The starting design was an antibody Fv that sat across a helical face of Alba, a DNA/RNA-binding protein from Methanococcus maripaludis, and reached onto a neighbouring loop.

Target sequence: MDNIVYVGNKGVMNYVLAVITQFNSENAQEVIVKARGKAISRAVDVEEMVTKRFMPEVKIKEINLGTDHIQGEDGKSINVSTIEIILFK

Starting design: VH: EVTLKESGPALVKPTQTLTLTCTFSGFSLSDRVTGVGWIRQPPGKALEWLANIFEGDYQEYNPSLKNRLTISKDTSKNQVVLTMTNMDPVDTATYYCARVVRLRIVVWGQGTMVTVSS VL: DIQMTQSPSSLSASVGDRVTITCLASEDLDNDVAWYQQKPGKAPKLLIYAASKLQSGVPSRFSGSGSGTDYTLTISSLQPEDFATYYCQQLFDSPYTFGGGTKVEIK

The two are predicted to dock like this:
């Protein structure tokens, strides 16, 4: 069962609290923070708040960068940068 | 059983600083997703969110009021304190503290009416 | 700031009526909406969270629906204890704004 938090357009605190919930309520040892495009900066903010503020015992295990090919509104393929931040305790 | 109770002055003069204390029981902030929030309601008007505080000493403030608000906690006393500077008659309202879980306002205190007048 | 426009501002209804209250948001909320009931002189009480999830202890005659910018609270068969003011709140982004309220009165 994957413990993944997809970071979108909500305020940072929504995602921070979701990550904490996964670590606490789900007894998970790893949580993956995923984002693409403009949400990548927010994903880094989520991570820093978790690891530096709320849960200092949680560390970054791995950061994976990539590209997704998604369909735009006119049906054309567009390339979007992606990030995957693996947190562990 | 979760309870929250607001305490502070019922009357404040314009320009003074309001200090409100929320004393709570039946929960703690230790799970780091539970916090204490403050909400106010002017007589006959809508609710307005003021601030939240969570574990890790993380605070959020309503941007329209953030220059006037300070929220702090004393976990040894199960208390949260809200300070609001430069009070004005338009700040007359019932002030509520509340248990917040993942931003949802789950349990409200009874509220305390604060009147600002000379 | 995300604006929450609640309608109607008031309504009159009889016991047994189906009541519908709407909130329109100024941007997509991805279902981060809560609904509260407030009786005169009392603190609000959480009814619905995440647009459609019923809070524990809340009667099943209350339901929430909607998506995007449009959200609805429905009371399927109004009871005497349901005469109150109802508020929506968005939890999508700070500040966590409320709608203006809908007062439900006895006809």

Every complex was modelled, so structures and binding outcomes alike were predictions rather than measurements. Numbering ran sequentially along each chain.

VH covered a hydrophobic patch formed by target M13, L17, I20, M49, F54 and M55. VL held the loop, forming salt bridges to target K10 and backbone hydrogen bonds to target G11 and nearby N14. Each round mutated the reference, meaning the best design so far, and was judged against it.

## Round 1

The first variant combined VH E55->I/D57->Q/L103->T with VL D32->Q. VH E55 and D57 had grazed target F54 and R53, respectively, VH L103 had rested on target N14 and L17, and VL D32 had paired with target K10. The set was predicted to destabilize the complex greatly. No reliable pose emerged, so blame could not be assigned, although giving up both a hydrophobic contact and a salt bridge was plausibly costly.

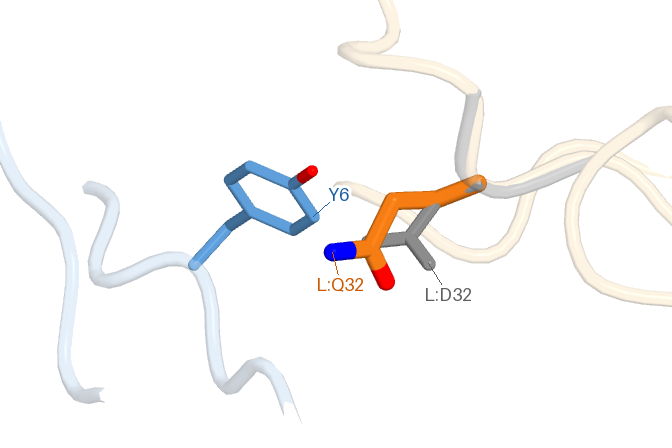
VL D32->Q near target Y6, with the old binder overlaid on the new pose (old side chain gray, new orange, target residues blue). Only one of the repeated predictions is pictured each time, with dashes for its possible hydrogen bonds; the text counts only contacts that most of the models share.

## Round 2

VH R102->H replaced an arginine lying against target A18 and T21. By the score, little changed, and the reference stood. Histidine touched and hydrogen-bonded to target T21, apparently an even exchange.

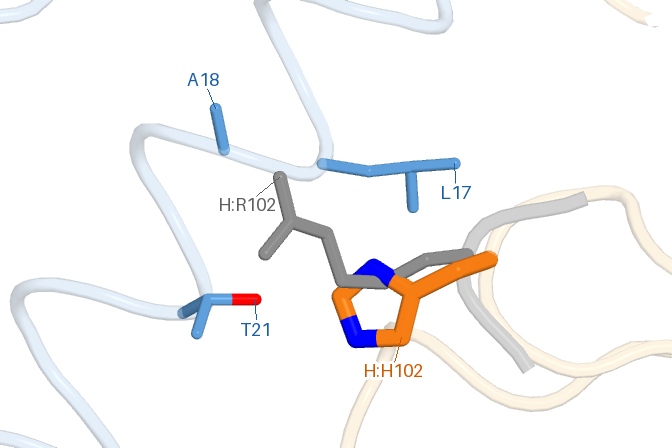
VH R102->H with target L17, A18 and T21.

## Round 3

VH R32->L/V33->I altered adjacent residues. VH R32 had lain on target I20, F54 and M55, bonding to the F54 backbone and forming a salt bridge with target E57; VH V33 had covered target L17 and I20. The pair was inferior by the score. Isoleucine preserved valine's contacts, but leucine kept only target I20 and M55, and VH D31 and R102 lost their contacts. The missing polar bonds may have mattered, though neither mutation was tested alone.

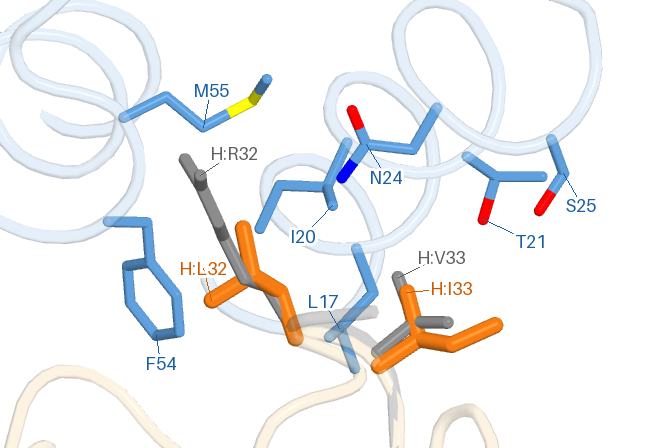
VH R32->L/V33->I with target L17, I20, F54 and M55.

## Round 4

VH E55->M/G56->Y accompanied VL F92->N/Y96->F. VL F92 had leaned on target N9 and K10 while its backbone bonded to target G11 and N14. The other residues had only brushed target F54, R53 and M13, respectively. The model rated this variant less likely to bind. VH Y56 reached target R53 and F54, and VL N92 retained the backbone bonds but lost target N9. Contacts made by VH D31, R32 and F54 also disappeared, perhaps outweighing the gain.

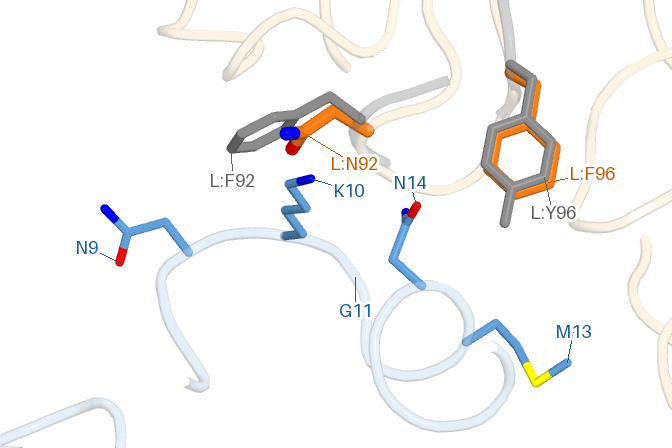
VL F92->N/Y96->F with target N9, K10, G11, M13 and N14.

## Round 5

VH V33->Y put an aromatic ring where valine had met target L17 and I20. A large destabilization was predicted. The binder could no longer be placed with confidence, possibly because tyrosine was too bulky for this site.

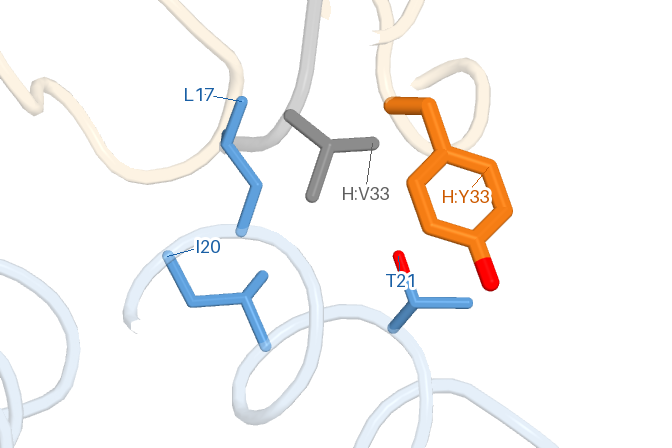
VH V33->Y with target L17, I20 and T21.

## Round 6

VH R102->Q removed the charge beside target A18 and T21. The variant was about as likely to bind, by the model, and was not kept. Like histidine, glutamine hydrogen-bonded to target T21, suggesting that a neutral polar group sufficed.

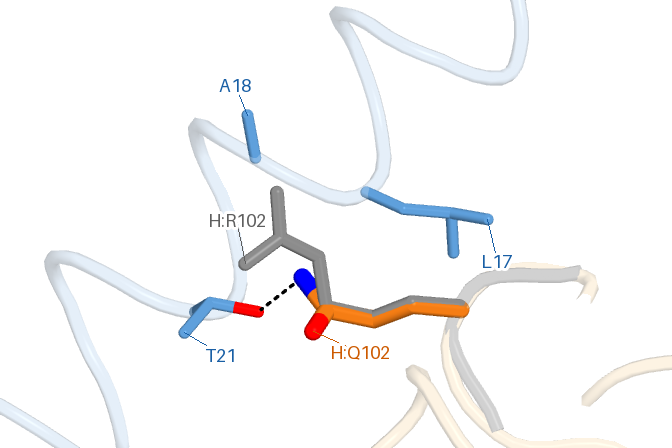
VH R102->Q with target L17, A18 and T21.

## Round 7

VH R32->L/E60->W was joined to VL L91->N/F92->Q. VH R32 had engaged target I20, F54, M55 and E57, and VH E60 had skimmed target M13. Both VL residues had bonded to target N14, with F92 also holding the target loop from N9 to G11. The result was far inferior by the score. Without a dependable pose, contacts could not explain it.

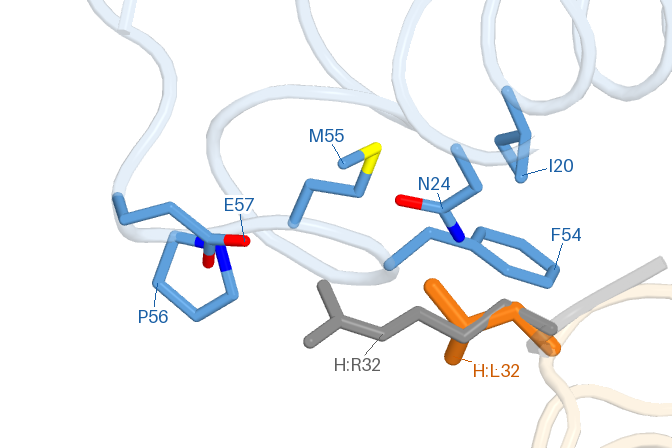
VH R32->L with target I20, F54, M55 and E57.

## Round 8

VH E60->L changed a glutamate at the fringe of target M13. It was predicted to destabilize the complex. Leucine settled against that methionine and VH Y58 gained hydrogen bonds, but VH R32 released target F54 and VH V33 released target L17. A local gain seemed to have disturbed more valuable contacts.

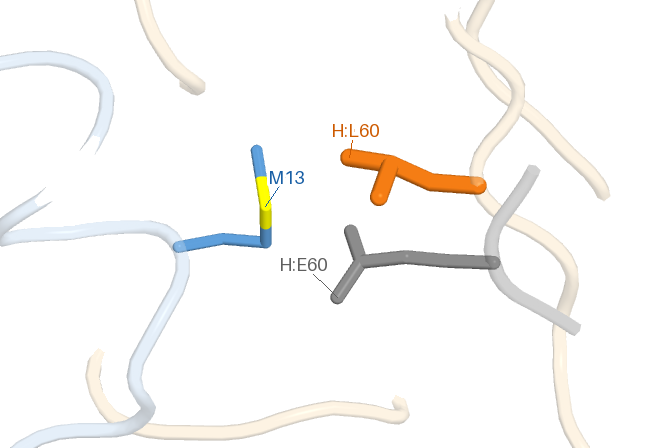
VH E60->L with target M13.

## Round 9

VH V33->I/F54->W enlarged the valine on target L17 and I20 and the phenylalanine on target M13, L17 and F54. Binding became much less likely, by the model. Isoleucine shifted to target I20 and T21, tryptophan missed target F54, and VH R32 moved toward target N24 and S25. The combined bulk may have displaced VH from the patch.

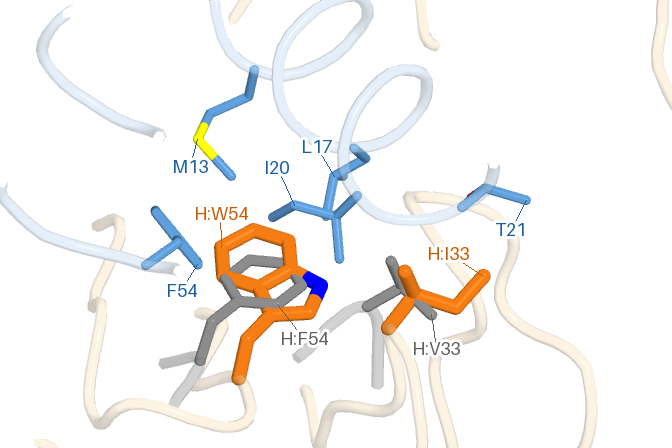
VH V33->I/F54->W with target M13, L17, I20, T21 and F54.

## Round 10

VH R32->I replaced the arginine spanning target I20, F54, M55 and E57. By the score, it was greatly inferior. Isoleucine reached only target I20, and VH D31, V33 and F54 each lost contacts. Branching close to the backbone probably suited this position poorly.

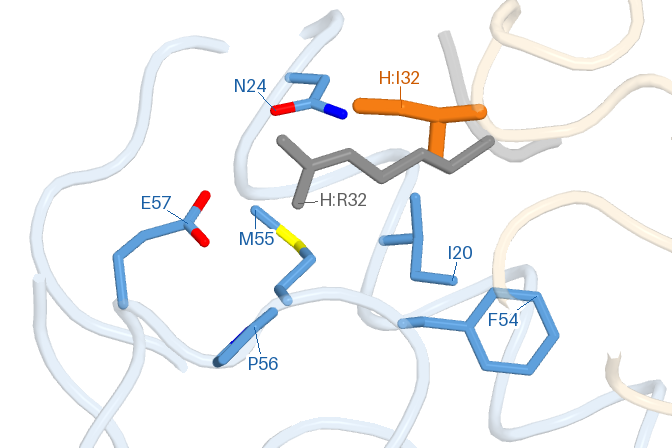
VH R32->I with target I20, F54, M55 and E57.

## Round 11

VH D31->F changed a residue whose backbone had hydrogen-bonded to target N24. The mutation was predicted to destabilize the complex severely. The bond vanished, and the ring merely grazed target N24 and S25, likely leaving a hydrophobic group exposed at a polar edge.

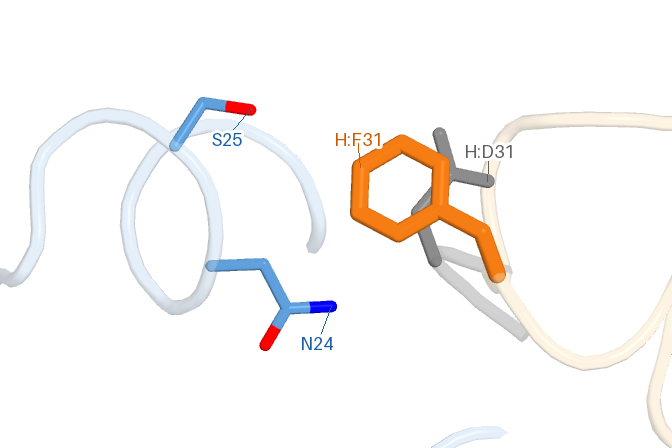
VH D31->F with target N24 and S25.

## Round 12

VH R32->Y substituted a ring for the flexible chain contacting target I20, F54, M55 and E57. The model found it far less likely to bind. Tyrosine lay instead on target N24 and S25, hydrogen-bonding to the latter, which apparently could not repay leaving the hydrophobic patch.

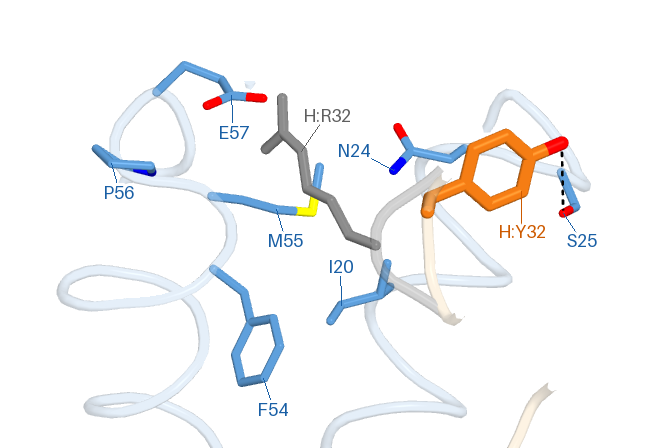
VH R32->Y with target I20, N24, S25, F54 and M55.

## Round 13

VH R32->L/F54->W/Q59->E came with VL N31->K. VH R32 had contacted target I20, F54, M55 and E57, and VH F54 had covered target M13, L17 and F54. Neither remaining residue had a persistent contact. This combination was predicted to stabilize the complex and became the reference.

Leucine lay on target I20 and M55, tryptophan kept all of phenylalanine's partners, and VH R102 hydrogen-bonded to target T21 and S25. The larger ring may have fitted better with valine at VH 33 than with the isoleucine of round 9. No single mutation could be credited, however, and both leucine and tryptophan had appeared in inferior combinations.

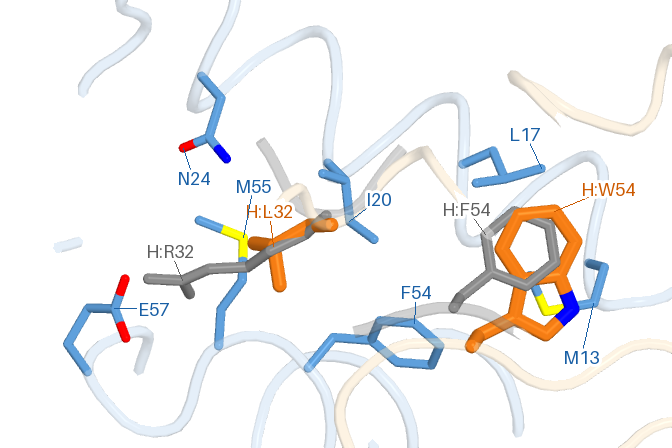
VH R32->L/F54->W with target M13, L17, I20, F54 and M55.

## Round 14

VH L32->S/W54->F/E55->G/E59->K changed the leucine on target I20 and M55, the tryptophan on target M13, L17 and F54, and two glutamates with little or no contact. It proved far inferior to the new reference by the score. Serine touched target I20 and F54, phenylalanine retained only target M13, and VH R102 lost its hydrogen bonds. The smaller side chains probably left the patch underfilled.

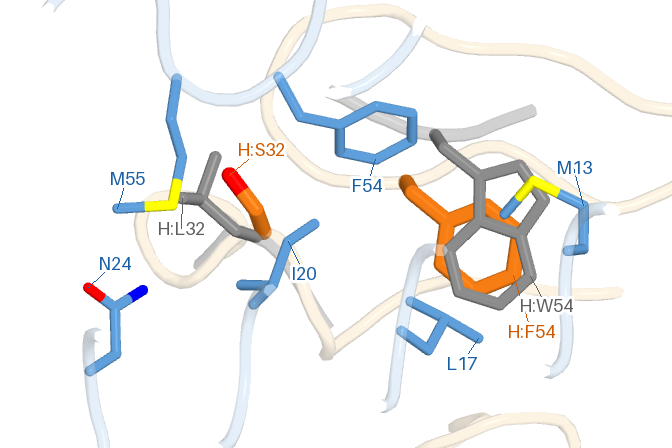
VH L32->S/W54->F with target M13, L17, I20, F54 and M55.

## Round 15

VH L32->K/W54->F/E55->G/R102->G altered the same leucine and tryptophan on the hydrophobic patch, the glutamate near target F54, and the arginine bonded to target T21 and S25. By the model, binding was less likely. Lysine and both glycines made at most glancing contact, while VH F54 and V33 failed to hold target L17. The cost appeared to be spread across the interface.

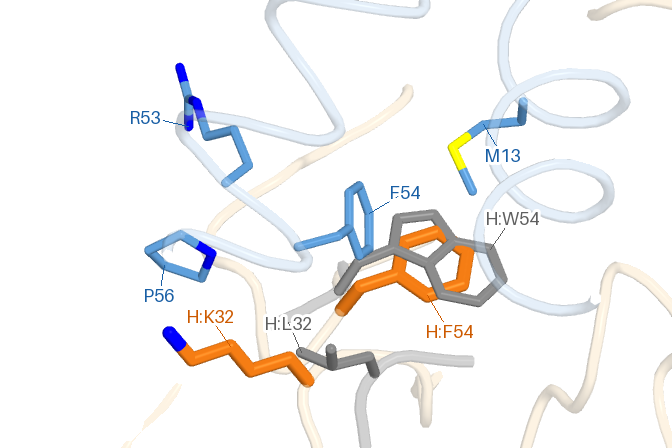
VH L32->K/W54->F with target M13, R53, F54 and P56, the old binder overlaid on the new pose.

## Round 16

VL D32->T replaced an aspartate that had formed a salt bridge with target K10. The variant was slightly superior by the score and became the reference. Threonine hydrogen-bonded to the same lysine, and the backbone of VH G56 gained a bond to target R53. Together these may have offset the lost charge pair.

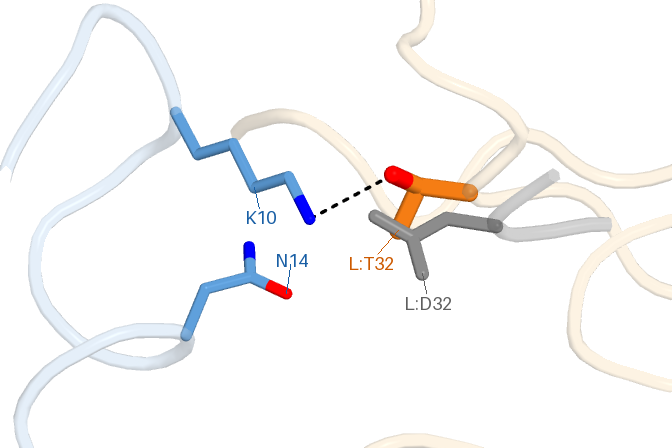
VL D32->T with target K10 and N14.

## Round 17

VH E55->A shortened the glutamate that had brushed target F54, while VL T32->D reverted the threonine bonded to target K10. The pair was predicted to stabilize the complex and was carried forward. The salt bridge returned, and although alanine made no lasting contact, VH L32 gained target F54. The backbone bond to target R53 passed from VH G56 to D57, and VH Y58 left that arginine.

This design differed from the round 13 reference only by VH E55->A, which therefore accounted for the net gain since then. Removing a charge beside the hydrophobic patch plausibly let neighbouring residues settle closer.

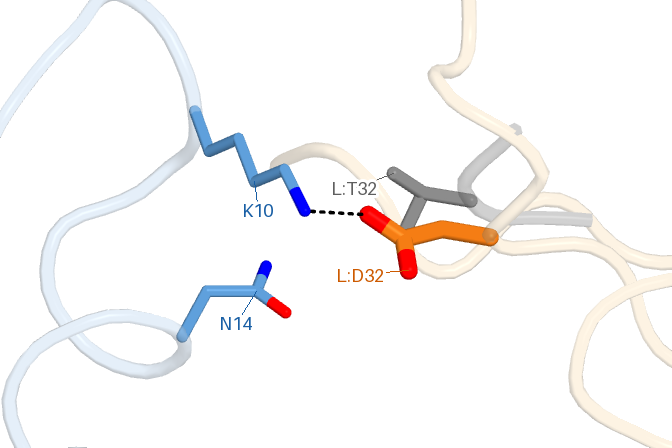
VL T32->D with target K10 and N14.

## The resulting design

The round 17 design was the best overall, far superior to the start by the score. It carried VH R32->L/F54->W/E55->A/Q59->E and VL N31->K.

Final design: VH: EVTLKESGPALVKPTQTLTLTCTFSGFSLSDLVTGVGWIRQPPGKALEWLANIWAGDYEEYNPSLKNRLTISKDTSKNQVVLTMTNMDPVDTATYYCARVVRLRIVVWGQGTMVTVSS VL: DIQMTQSPSSLSASVGDRVTITCLASEDLDKDVAWYQQKPGKAPKLLIYAASKLQSGVPSRFSGSGSGTDYTLTISSLQPEDFATYYCQQLFDSPYTFGGGTKVEIK

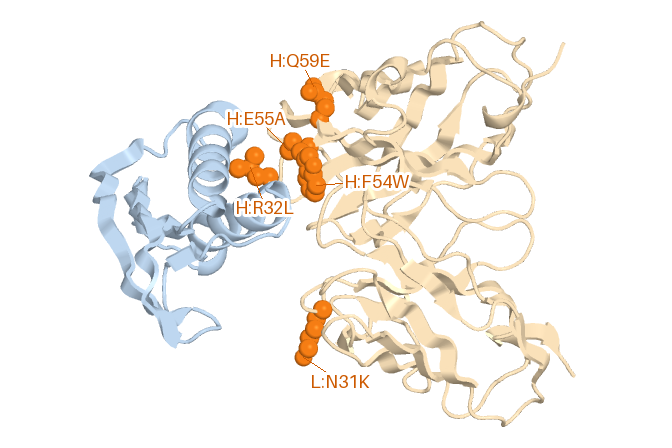
The final complex, with the target pale blue, the binder pale orange and side chains differing from the start as orange spheres.

The predictions favored closely fitted hydrophobic coverage of target M13, L17, I20, M49, F54 and M55. This came from leucine at VH 32 and 103, a small valine at VH 33, and aromatic rings at VH 54 and 58. VH L32 and W54 were favored as part of a combination, and alanine was preferred to glutamate at VH 55.

Around that core, the model favored polar partners: a hydrogen-bonding side chain at VH 102 for target T21, and aspartates at VL 30 and 32 for target K10, with threonine also acceptable at VL 32. The backbones of VL L91 and F92 held target N14, and F92 also bonded to target G11.

The predictions argued against aromatic side chains at VH 31, 32 or 33, isoleucine at VH 32 and leucine at VH 60. They also disfavored enlarging VH 33 and 54 together, or gaining peripheral contacts at the expense of the central patch.